# Fitting a nanobody to a Parcubacteria glycosyl transferase

A leucine flanked by two glycines marked the site: a greasy side chain at the end of a helix, between neighbours with no side chain at all. It belonged to a family 2 glycosyl transferase from the unclassified Parcubacteria group, the target for this nanobody. All structures and binding effects here came from prediction, not measurement.

Target sequence: MISVVIPCHNEEQGIQKVIPKLPQGAEIIVVDNNCTDTTASVAQGLGARVVKEKTPGYGITIRKGLQEATGDIIVVLDGDGQYPAERIPEAISFLEQKAFDFVSCSRFPLKQPDAMSFTRVLGNRLLTVAANIMFGLRLRDSQSGMWVFKKKVLEMIRFENSSMPFSEEIKIKVAKHPQLRLGEYHISYAPRVGDSSLFPLKHGWQNLTYLLKLRTQLWFKK

Starting nanobody: DVQLVESGGGLVQAGGSLRLSCAASGFTFITQAEYWGRQAPGKGREWVSGINTESGTIAYASSVKGRFTISRDNAKNTLYLQMNNLKPEDTALYYCAKRVQERGVYYTYWGQGTQVTVSS

The two are predicted to dock like this:
């Protein structure tokens, strides 16, 4: 069984486009992170189970949804309509055929140039390069918010970040785990539906400082 | 065999009303949600309104809230959409969907749709 976890903060427009495209057989979990619009009731009207997380934060919202998921395969994607929900079956097939435990869906190279500003593209590339150098990785997209993985990953790794760096935490910890295999699957990233809550400079700084923290932790554990 | 059949579409003047029906047959499993969607010419699919049968929650897209009313008759196994104060932008193929759970697996079934045309 597949569980799809969708973290939401005021995504009433985006979830209307995302949820109908999800694969048959999926349990749908929308995590309401202090929504003030109709996101929760719209999600319920589309057949999703809504769980609430009052503490603000991307990572804590996803972790709440992961706690509620019952499927053997877990999918995470944002509710803003930018990630191609219709490509989930292909990403699952890729995970299974290549015997990966975790697949990150890379937005790069961009198939739609207007999906992301040049400044955001540059920032994402720099963060990805930094992560690759610090941890000896070959990721194309360290910051992607669309993932497909086996539930056993949650049993083998403890994830702690409560904010935007969760996206890189989950990929780095899986990639560095000796018993887990991480792959990347290239997707078409679309322009955003609705208003953005992303703060590029703040989130970029948070992501960079987390990389340094995690690298220091791994260094001293040797 | 499961089937969803929409009816009640047609041509109407702006400001007018229509009532759509969606008759369901062949469903023997637990219903999770029932909803209406629409697709205007040259545009993608748009969710209109839905009922979550577990929670009883009813929700509407912002573009139709206050004008459309969704309801259900459990005895007839029929979903309704009362559309009032229709506008030309409401012109679309309207279809119903039913999300069910069968043996722990979730399925969404779609009807073929009924055309609504609103003249200005």
């Amino acid at each position: 069984m597949i569980s799809v976890v969708i973290p939401c903060h005021n995504e009433e427009q985006g979830i209307q486009k995302v949820i109908p495209k999800l694969p048959q057989g999926a349990e749908i979990i929308v995590v309401d992170n202090n929504c003030t619009d109709t996101t929760a009731s719209v999600a319920q009207g589309l057949g999703a189970r809504v769980v609430k997380e009052k503490t603000p934060g991307y990572g804590i919202t996803i972790r709440k949804g992961l706690q509620e998921a019952t499927g053997d395969i877990i999918v995470v994607l944002d509710g803003d309509g930018q990630y191609p929900a219709e490509r989930i079956p292909e990403a699952i097939s890729f995970l299974e055929q290549k015997a990966f435990d975790f697949v990150s869906c890379s937005r790069f190279p961009l198939k739609q140039p207007d999906a992301m500003s040049f400044t955001r593209v540059l920032g994402n590339r720099l963060l990805t390069v930094a992560a690759n150098i610090m941890f000896g990785l070959r990721l194309r997209d360290s910051q992607s918010g669309m993932w497909v993985f086996k539930k056993k990953v949650l049993e083998m790794i403890r994830f702690e970040n409560s904010s935007m760096p969760f996206s890189e935490e989950i990929k780095i910890k899986v990639a560095k785990h000796p018993q887990l295999r991480l792959g990347e699957y290239h997707i078409s990233y679309a322009p955003r539906v609705g208003d953005s809550s992303l703060f590029p400079l703040k989130h970029g700084w948070q992501n960079l400082t987390y990389l340094l923290k995690l690298r220091t932790q791994l260094w001293f554990k040797k | 065999d499961v089937q969803l059949v929409e009816s009640g579409g047609g041509l109407v003047q702006a400001g007018g009303s229509l009532r759509l029906s969606c008759a369901a047959s062949g469903f023997t499993f637990i219903t999770q949600a029932e909803y209406w969607g629409r697709q205007a010419p040259g545009k993608g699919r748009e969710w209109v309104s839905g009922i979550n049968t577990e929670s009883g929650t009813i929700a509407y897209a912002s573009s139709v809230k206050g004008r459309f009313t969704i309801s259900r008759d459990n005895a007839k196994n029929t979903l309704y959409l009362q559309m009032n104060n229709l506008k030309p932008e409401d012109t679309a193929l309207y279809y119903c969907a039913k999300r069910v759970q069968e043996r722990g697996v979730y399925y969404t079934y779609w009807g073929q749709g009924t055309q609504v045309t609103v003249s200005s």

Numbering runs sequentially along each chain, not by an antibody scheme. Initially, the binder's Tyr35 and Trp47 rested on that leucine, Leu46, while its Asn52, Thr57 and Ala59 lined the same helix. From the binder's CDR3 loop, Arg99, Tyr106 and Thr108 reached the target's Gln24 to Ile28 stretch.

## Gly50Leu

The predicted outcome of Gly50Leu was a large loss in binding. Gly50, in CDR2, had grazed target Gly45, and with leucine no reliable pose emerged. There was probably no room for a side chain against the helix.

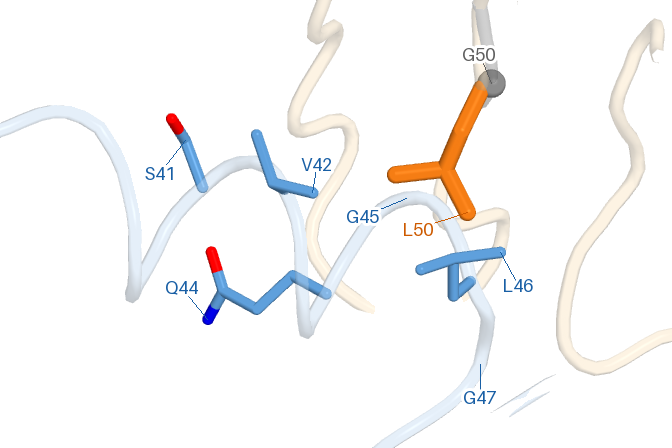
Gly50Leu overlaid on the earlier pose, with the old residue gray, the new orange, and target residues, including Gly45 and Leu46, blue. Throughout, dashed lines are the polar contacts of just the one model drawn; a bond that most other predictions lack is treated as absent in the text.

## Asn52Asp

Introduced into CDR2, Asn52Asp was a severe setback for modelled binding. Asn52 had leaned on target Gln44 and hydrogen-bonded to its backbone; the aspartate design could not be placed confidently. Aspartate's negative charge may have been unwelcome near backbone carbonyls.

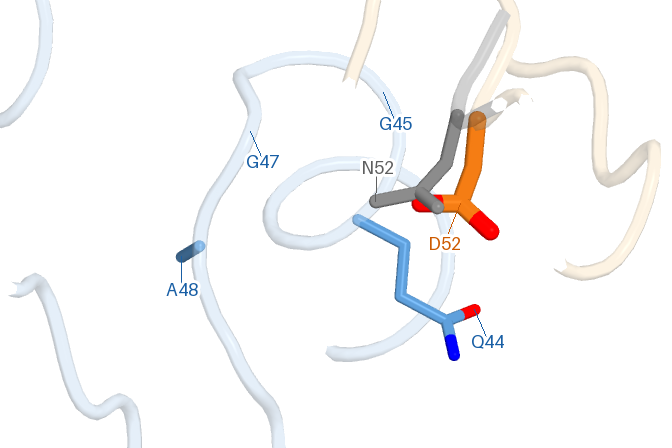
Asn52Asp beside target Gln44, Gly45 and Gly47.

## Asn52Ser + Thr57Val

Predicted binding for Asn52Ser + Thr57Val was stronger than for the starting design, and both replacements were carried forward. These CDR2 positions lost their hydrogen bonds to target Gln44 but stayed against it, with Val57 also covering target Ser41. Elsewhere, binder Val105 gained contact with target Gly25. Valine swaps threonine's hydroxyl for a methyl and may have suited the helix better, but neither replacement was tested alone.

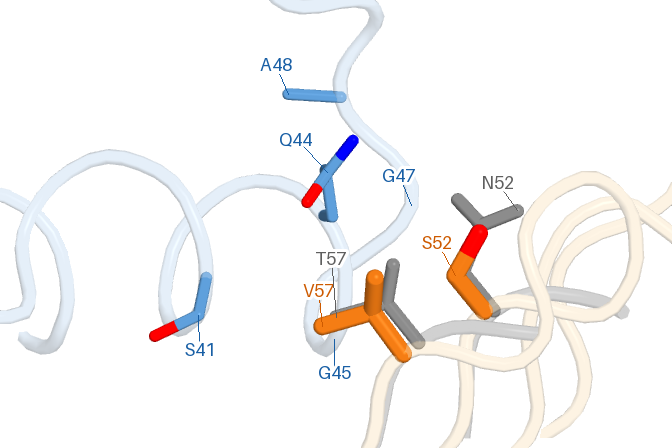
Asn52Ser + Thr57Val beside target Ser41 and Gln44.

## Val105Gly

With Val105Gly, the nanobody was predicted to outperform the best design so far, so the glycine stayed. Valine had pressed against target Gly25, whereas glycine only brushed it and Met1, and binder Tyr107 now settled onto Gly25. A more flexible CDR3 may have let that ring move in.

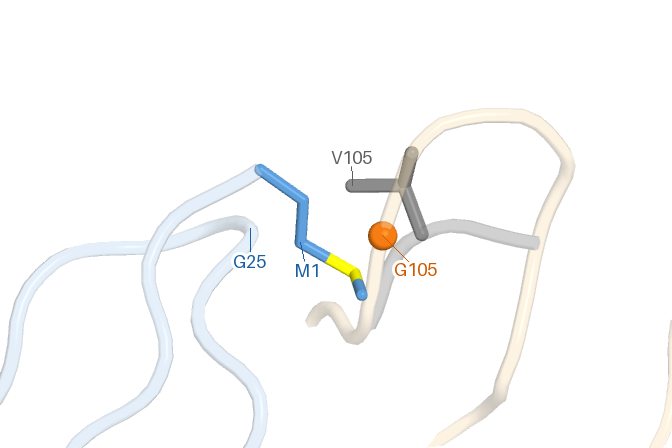
Val105Gly near target Met1 and Gly25.

## Tyr107Arg

The computed outcome of Tyr107Arg was a large loss. Tyrosine had lain across target Gln24 and Gly25, while arginine hardly reached Gly25. Added contact between binder Trp47 and target Gly45 did not compensate, suggesting that a flat ring suited this loop.

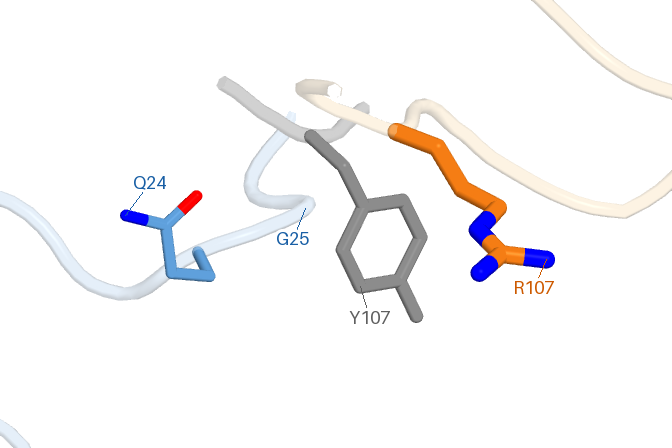
Tyr107Arg beside target Gln24 and Gly25.

## Tyr35Ser

In CDR1, Tyr35Ser was a setback for predicted binding. The ring's contact with target Leu46 gave way to a faint touch on Gly45. Serine was probably too small to cover the hydrophobic leucine.

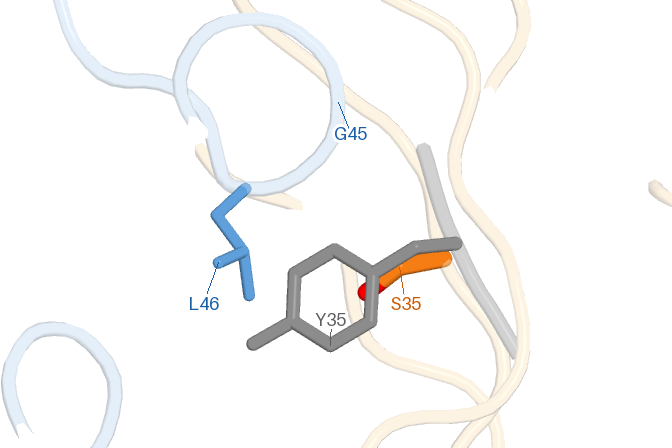
Tyr35Ser beside target Gly45 and Leu46.

## Gly105Arg + Tyr107Glu

Modelled binding for Gly105Arg + Tyr107Glu was far weaker than for the best design so far. Gly105 had skimmed target Met1 and Gly25, and Tyr107 had covered Gln24 and Gly25; afterwards there was no dependable pose. Added bulk, new charges or the missing ring could each have contributed.

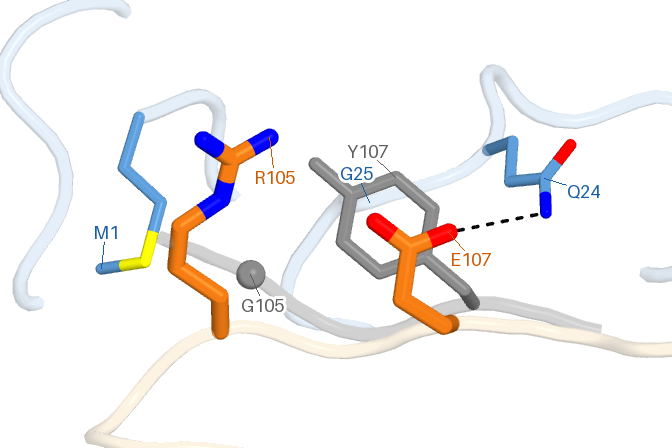
Gly105Arg + Tyr107Glu near target Met1, Gln24 and Gly25.

## Ser55Thr

With Ser55Thr, the nanobody was expected to bind better than the best design so far, and the replacement was kept. Serine and threonine both made only glancing contact from CDR2 to target Gln44, so the contacts did not explain the gain.

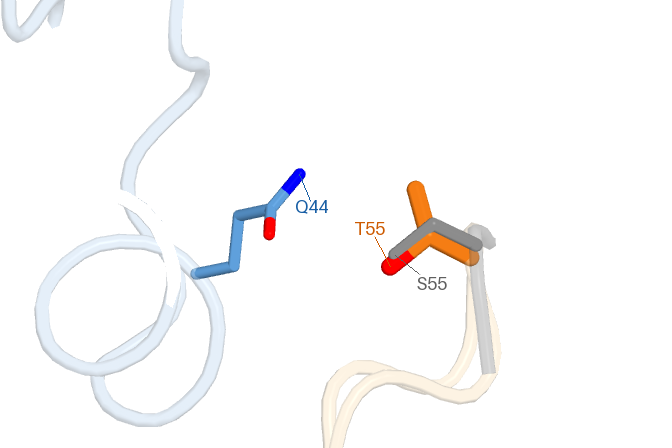
Ser55Thr near target Gln44.

## Ser52Asn

The predicted outcome of Ser52Asn was essentially no change, and serine stayed. Asparagine kept the contact with target Gln44 and restored the hydrogen bond to its backbone. Binder Thr55 also bonded to Gln44, and binder Gln32 met target Gly47 and bonded to its backbone. These hydrogen bonds may only have repaid the cost of displacing water. The tie hinted that Val57 drove the earlier paired gain, although the surrounding design had since changed.

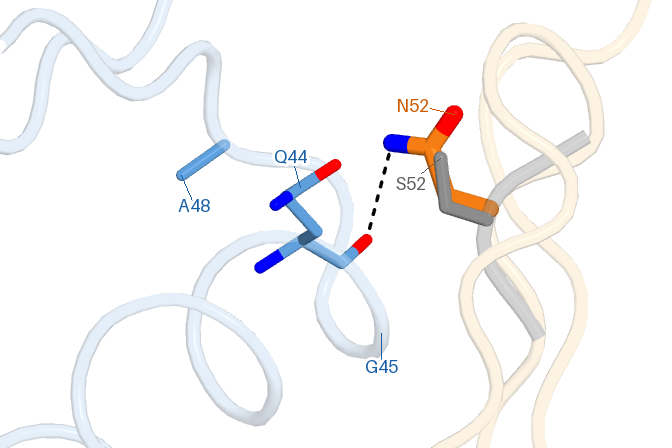
Ser52Asn beside target Gln44, Gly45 and Ala48.

## Ile30Asp

Introduced into CDR1, Ile30Asp was about neutral for computed binding and was not kept. Neither residue had lasting contact with the target, which probably explained why a new charge mattered so little.

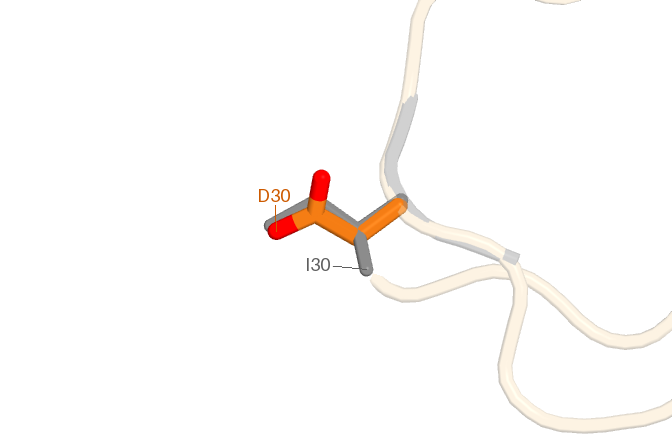
Ile30Asp, with no target residue close enough to draw.

## Tyr106Arg

Predicted binding for Tyr106Arg fell far below that of the best design so far. The backbone-to-backbone hydrogen bond with target Gly25 survived, but packing against target Met1, Ala26 and Glu27 vanished. The ring's broad surface apparently mattered more than a positive charge near Glu27.

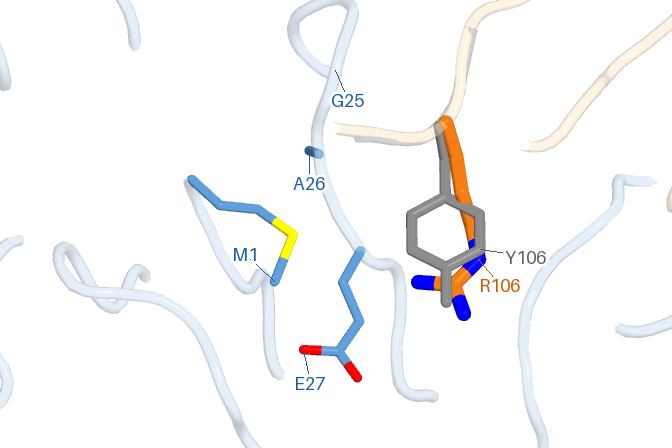
Tyr106Arg beside target Met1, Gly25, Ala26 and Glu27.

## Ile51Pro

Ile51Pro left the best design so far as much the better predicted binder. Isoleucine had scarcely touched target Gly45, yet proline left no trustworthy pose. Proline restricts the backbone and lacks an amide hydrogen, so it may have distorted the start of CDR2.

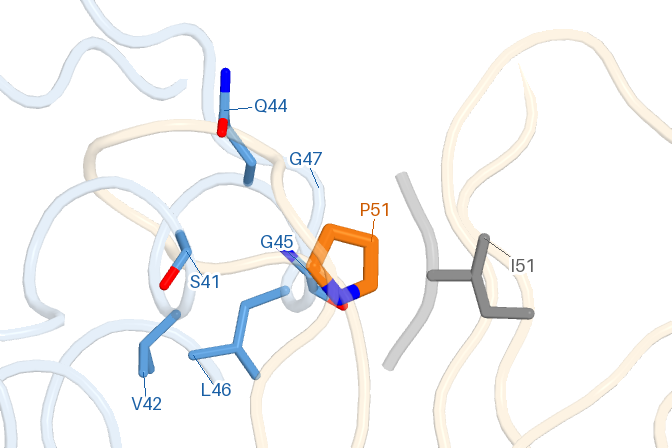
Ile51Pro overlaid on the earlier pose, near target Gln44, Gly45 and Leu46.

## Gly50Glu

The modelled outcome of Gly50Glu was a large loss. Glycine's light touch on target Gly45 gave way to an uncertain pose. With both a greasy and a charged replacement faring badly, crowding was the likeliest cause.

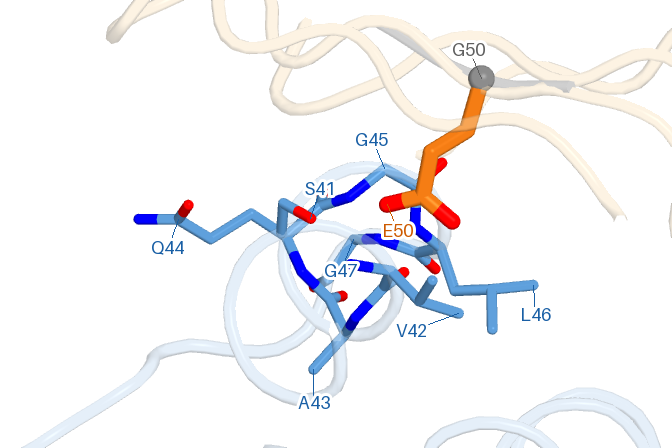
Gly50Glu overlaid on the earlier pose, facing target Ser41 through Gly47.

## Tyr35Ala

In this binder, Tyr35Ala was a major setback for predicted binding. Like serine, alanine lost target Leu46 and merely grazed Gly45, again suggesting a need for the large ring. The contacts did not show why this loss was steeper.

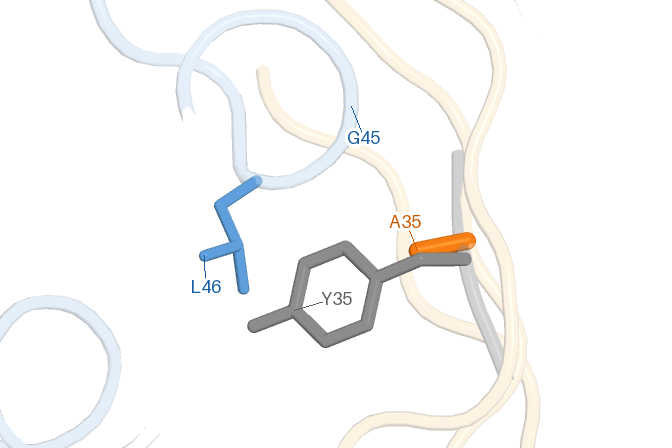
Tyr35Ala beside target Gly45 and Leu46.

## Tyr107Thr

Computed binding for Tyr107Thr was far weaker than for the best design so far. Threonine held on to target Gln24 but lost Gly25. Arginine had also left that glycine largely uncovered, so covering it was probably tyrosine's main contribution.

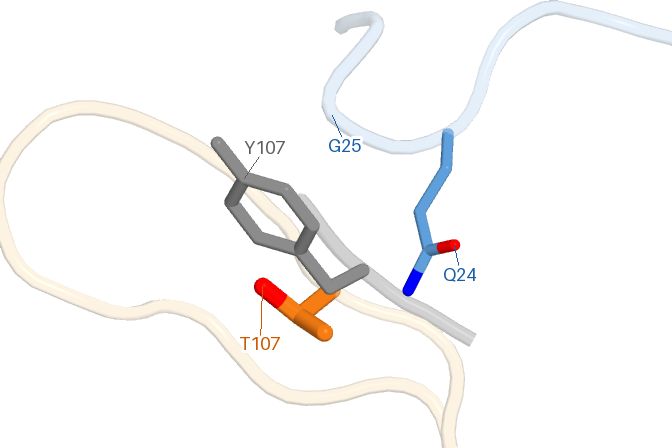
Tyr107Thr beside target Gln24 and Gly25.

## Thr108His

Thr108His left the best design so far well ahead in predicted binding, by a large margin. Both residues hydrogen-bonded through their backbone to target Gln24, so the contacts offered no explanation. The bulkier histidine may have fitted poorly at the base of CDR3.

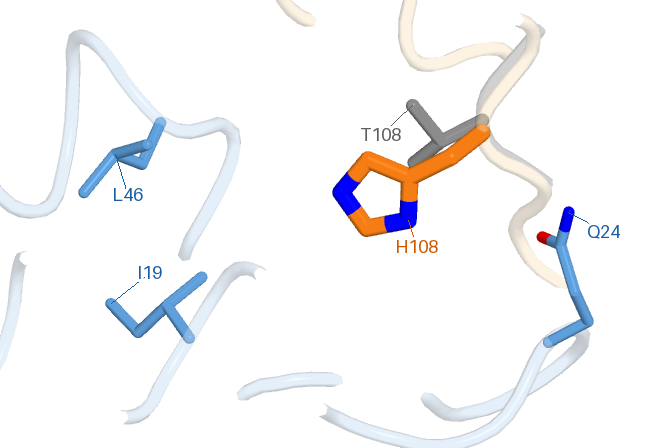
Thr108His near target Ile19, Gln24 and Leu46.

## Thr55Ser + Val57Thr

The predicted outcome of Thr55Ser + Val57Thr, which restored two starting residues, was a loss. Position 55 still just brushed target Gln44, while position 57 stayed on target Ser41 but traded packing against Gln44 for a hydrogen bond. Ser55 had already trailed threonine on its own, so the share due to Thr57 remained unclear.

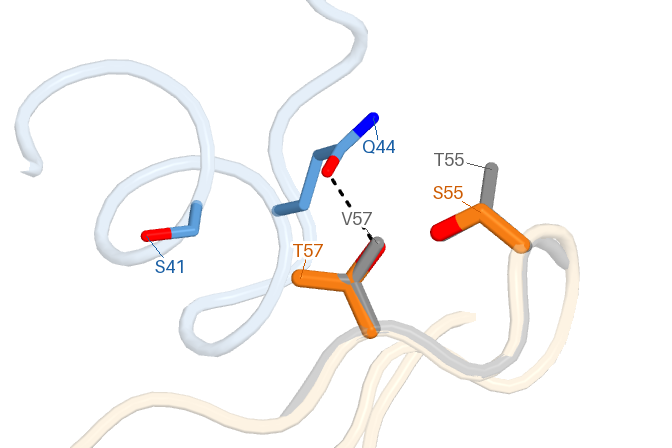
Thr55Ser + Val57Thr beside target Ser41 and Gln44.

## The overall best design

The best design carried Asn52Ser + Ser55Thr + Thr57Val + Val105Gly. It was predicted to bind far better than the starting nanobody, with a confidently modelled interface.

Final sequence: DVQLVESGGGLVQAGGSLRLSCAASGFTFITQAEYWGRQAPGKGREWVSGISTETGVIAYASSVKGRFTISRDNAKNTLYLQMNNLKPEDTALYYCAKRVQERGGYYTYWGQGTQVTVSS

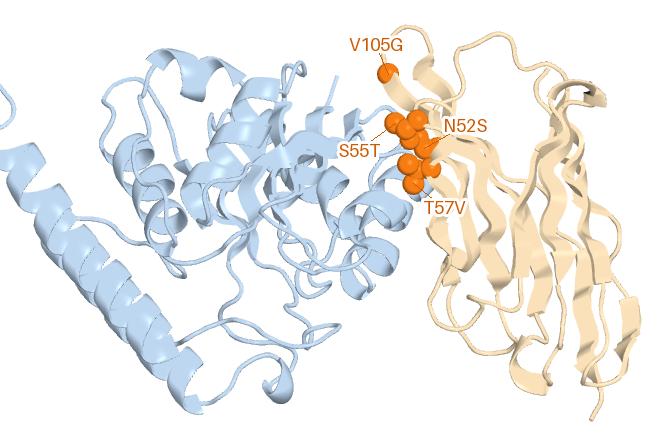
The final complex, with the target pale blue, the binder pale orange and side chains that differ from the start as orange spheres.

## What this target wants from a binder

Along the target's helix, the predictions favored an aromatic binder Tyr35 over Leu46 and a tiny Gly50 opposite Gly45. Near target Gln44, they favored an uncharged serine or asparagine at binder position 52, threonine at 55 and probably nonpolar valine at 57. Binder Trp47 and Ala59 also lay on the helix, and Arg99 bonded to the backbone of target Ala26 and Gly47, though these three binder positions were never varied.

At the target's loop around Gly25, the predictions favored the binder's flat Tyr106 and Tyr107 rings, flanked by a flexible Gly105 and a compact Thr108. They argued against replacing those tyrosines or Tyr35 with small or charged residues, adding bulk at 50 or 108, or placing proline at 51 or a negative charge at 52. Overall, they seemed to reward close packing more than extra hydrogen bonds.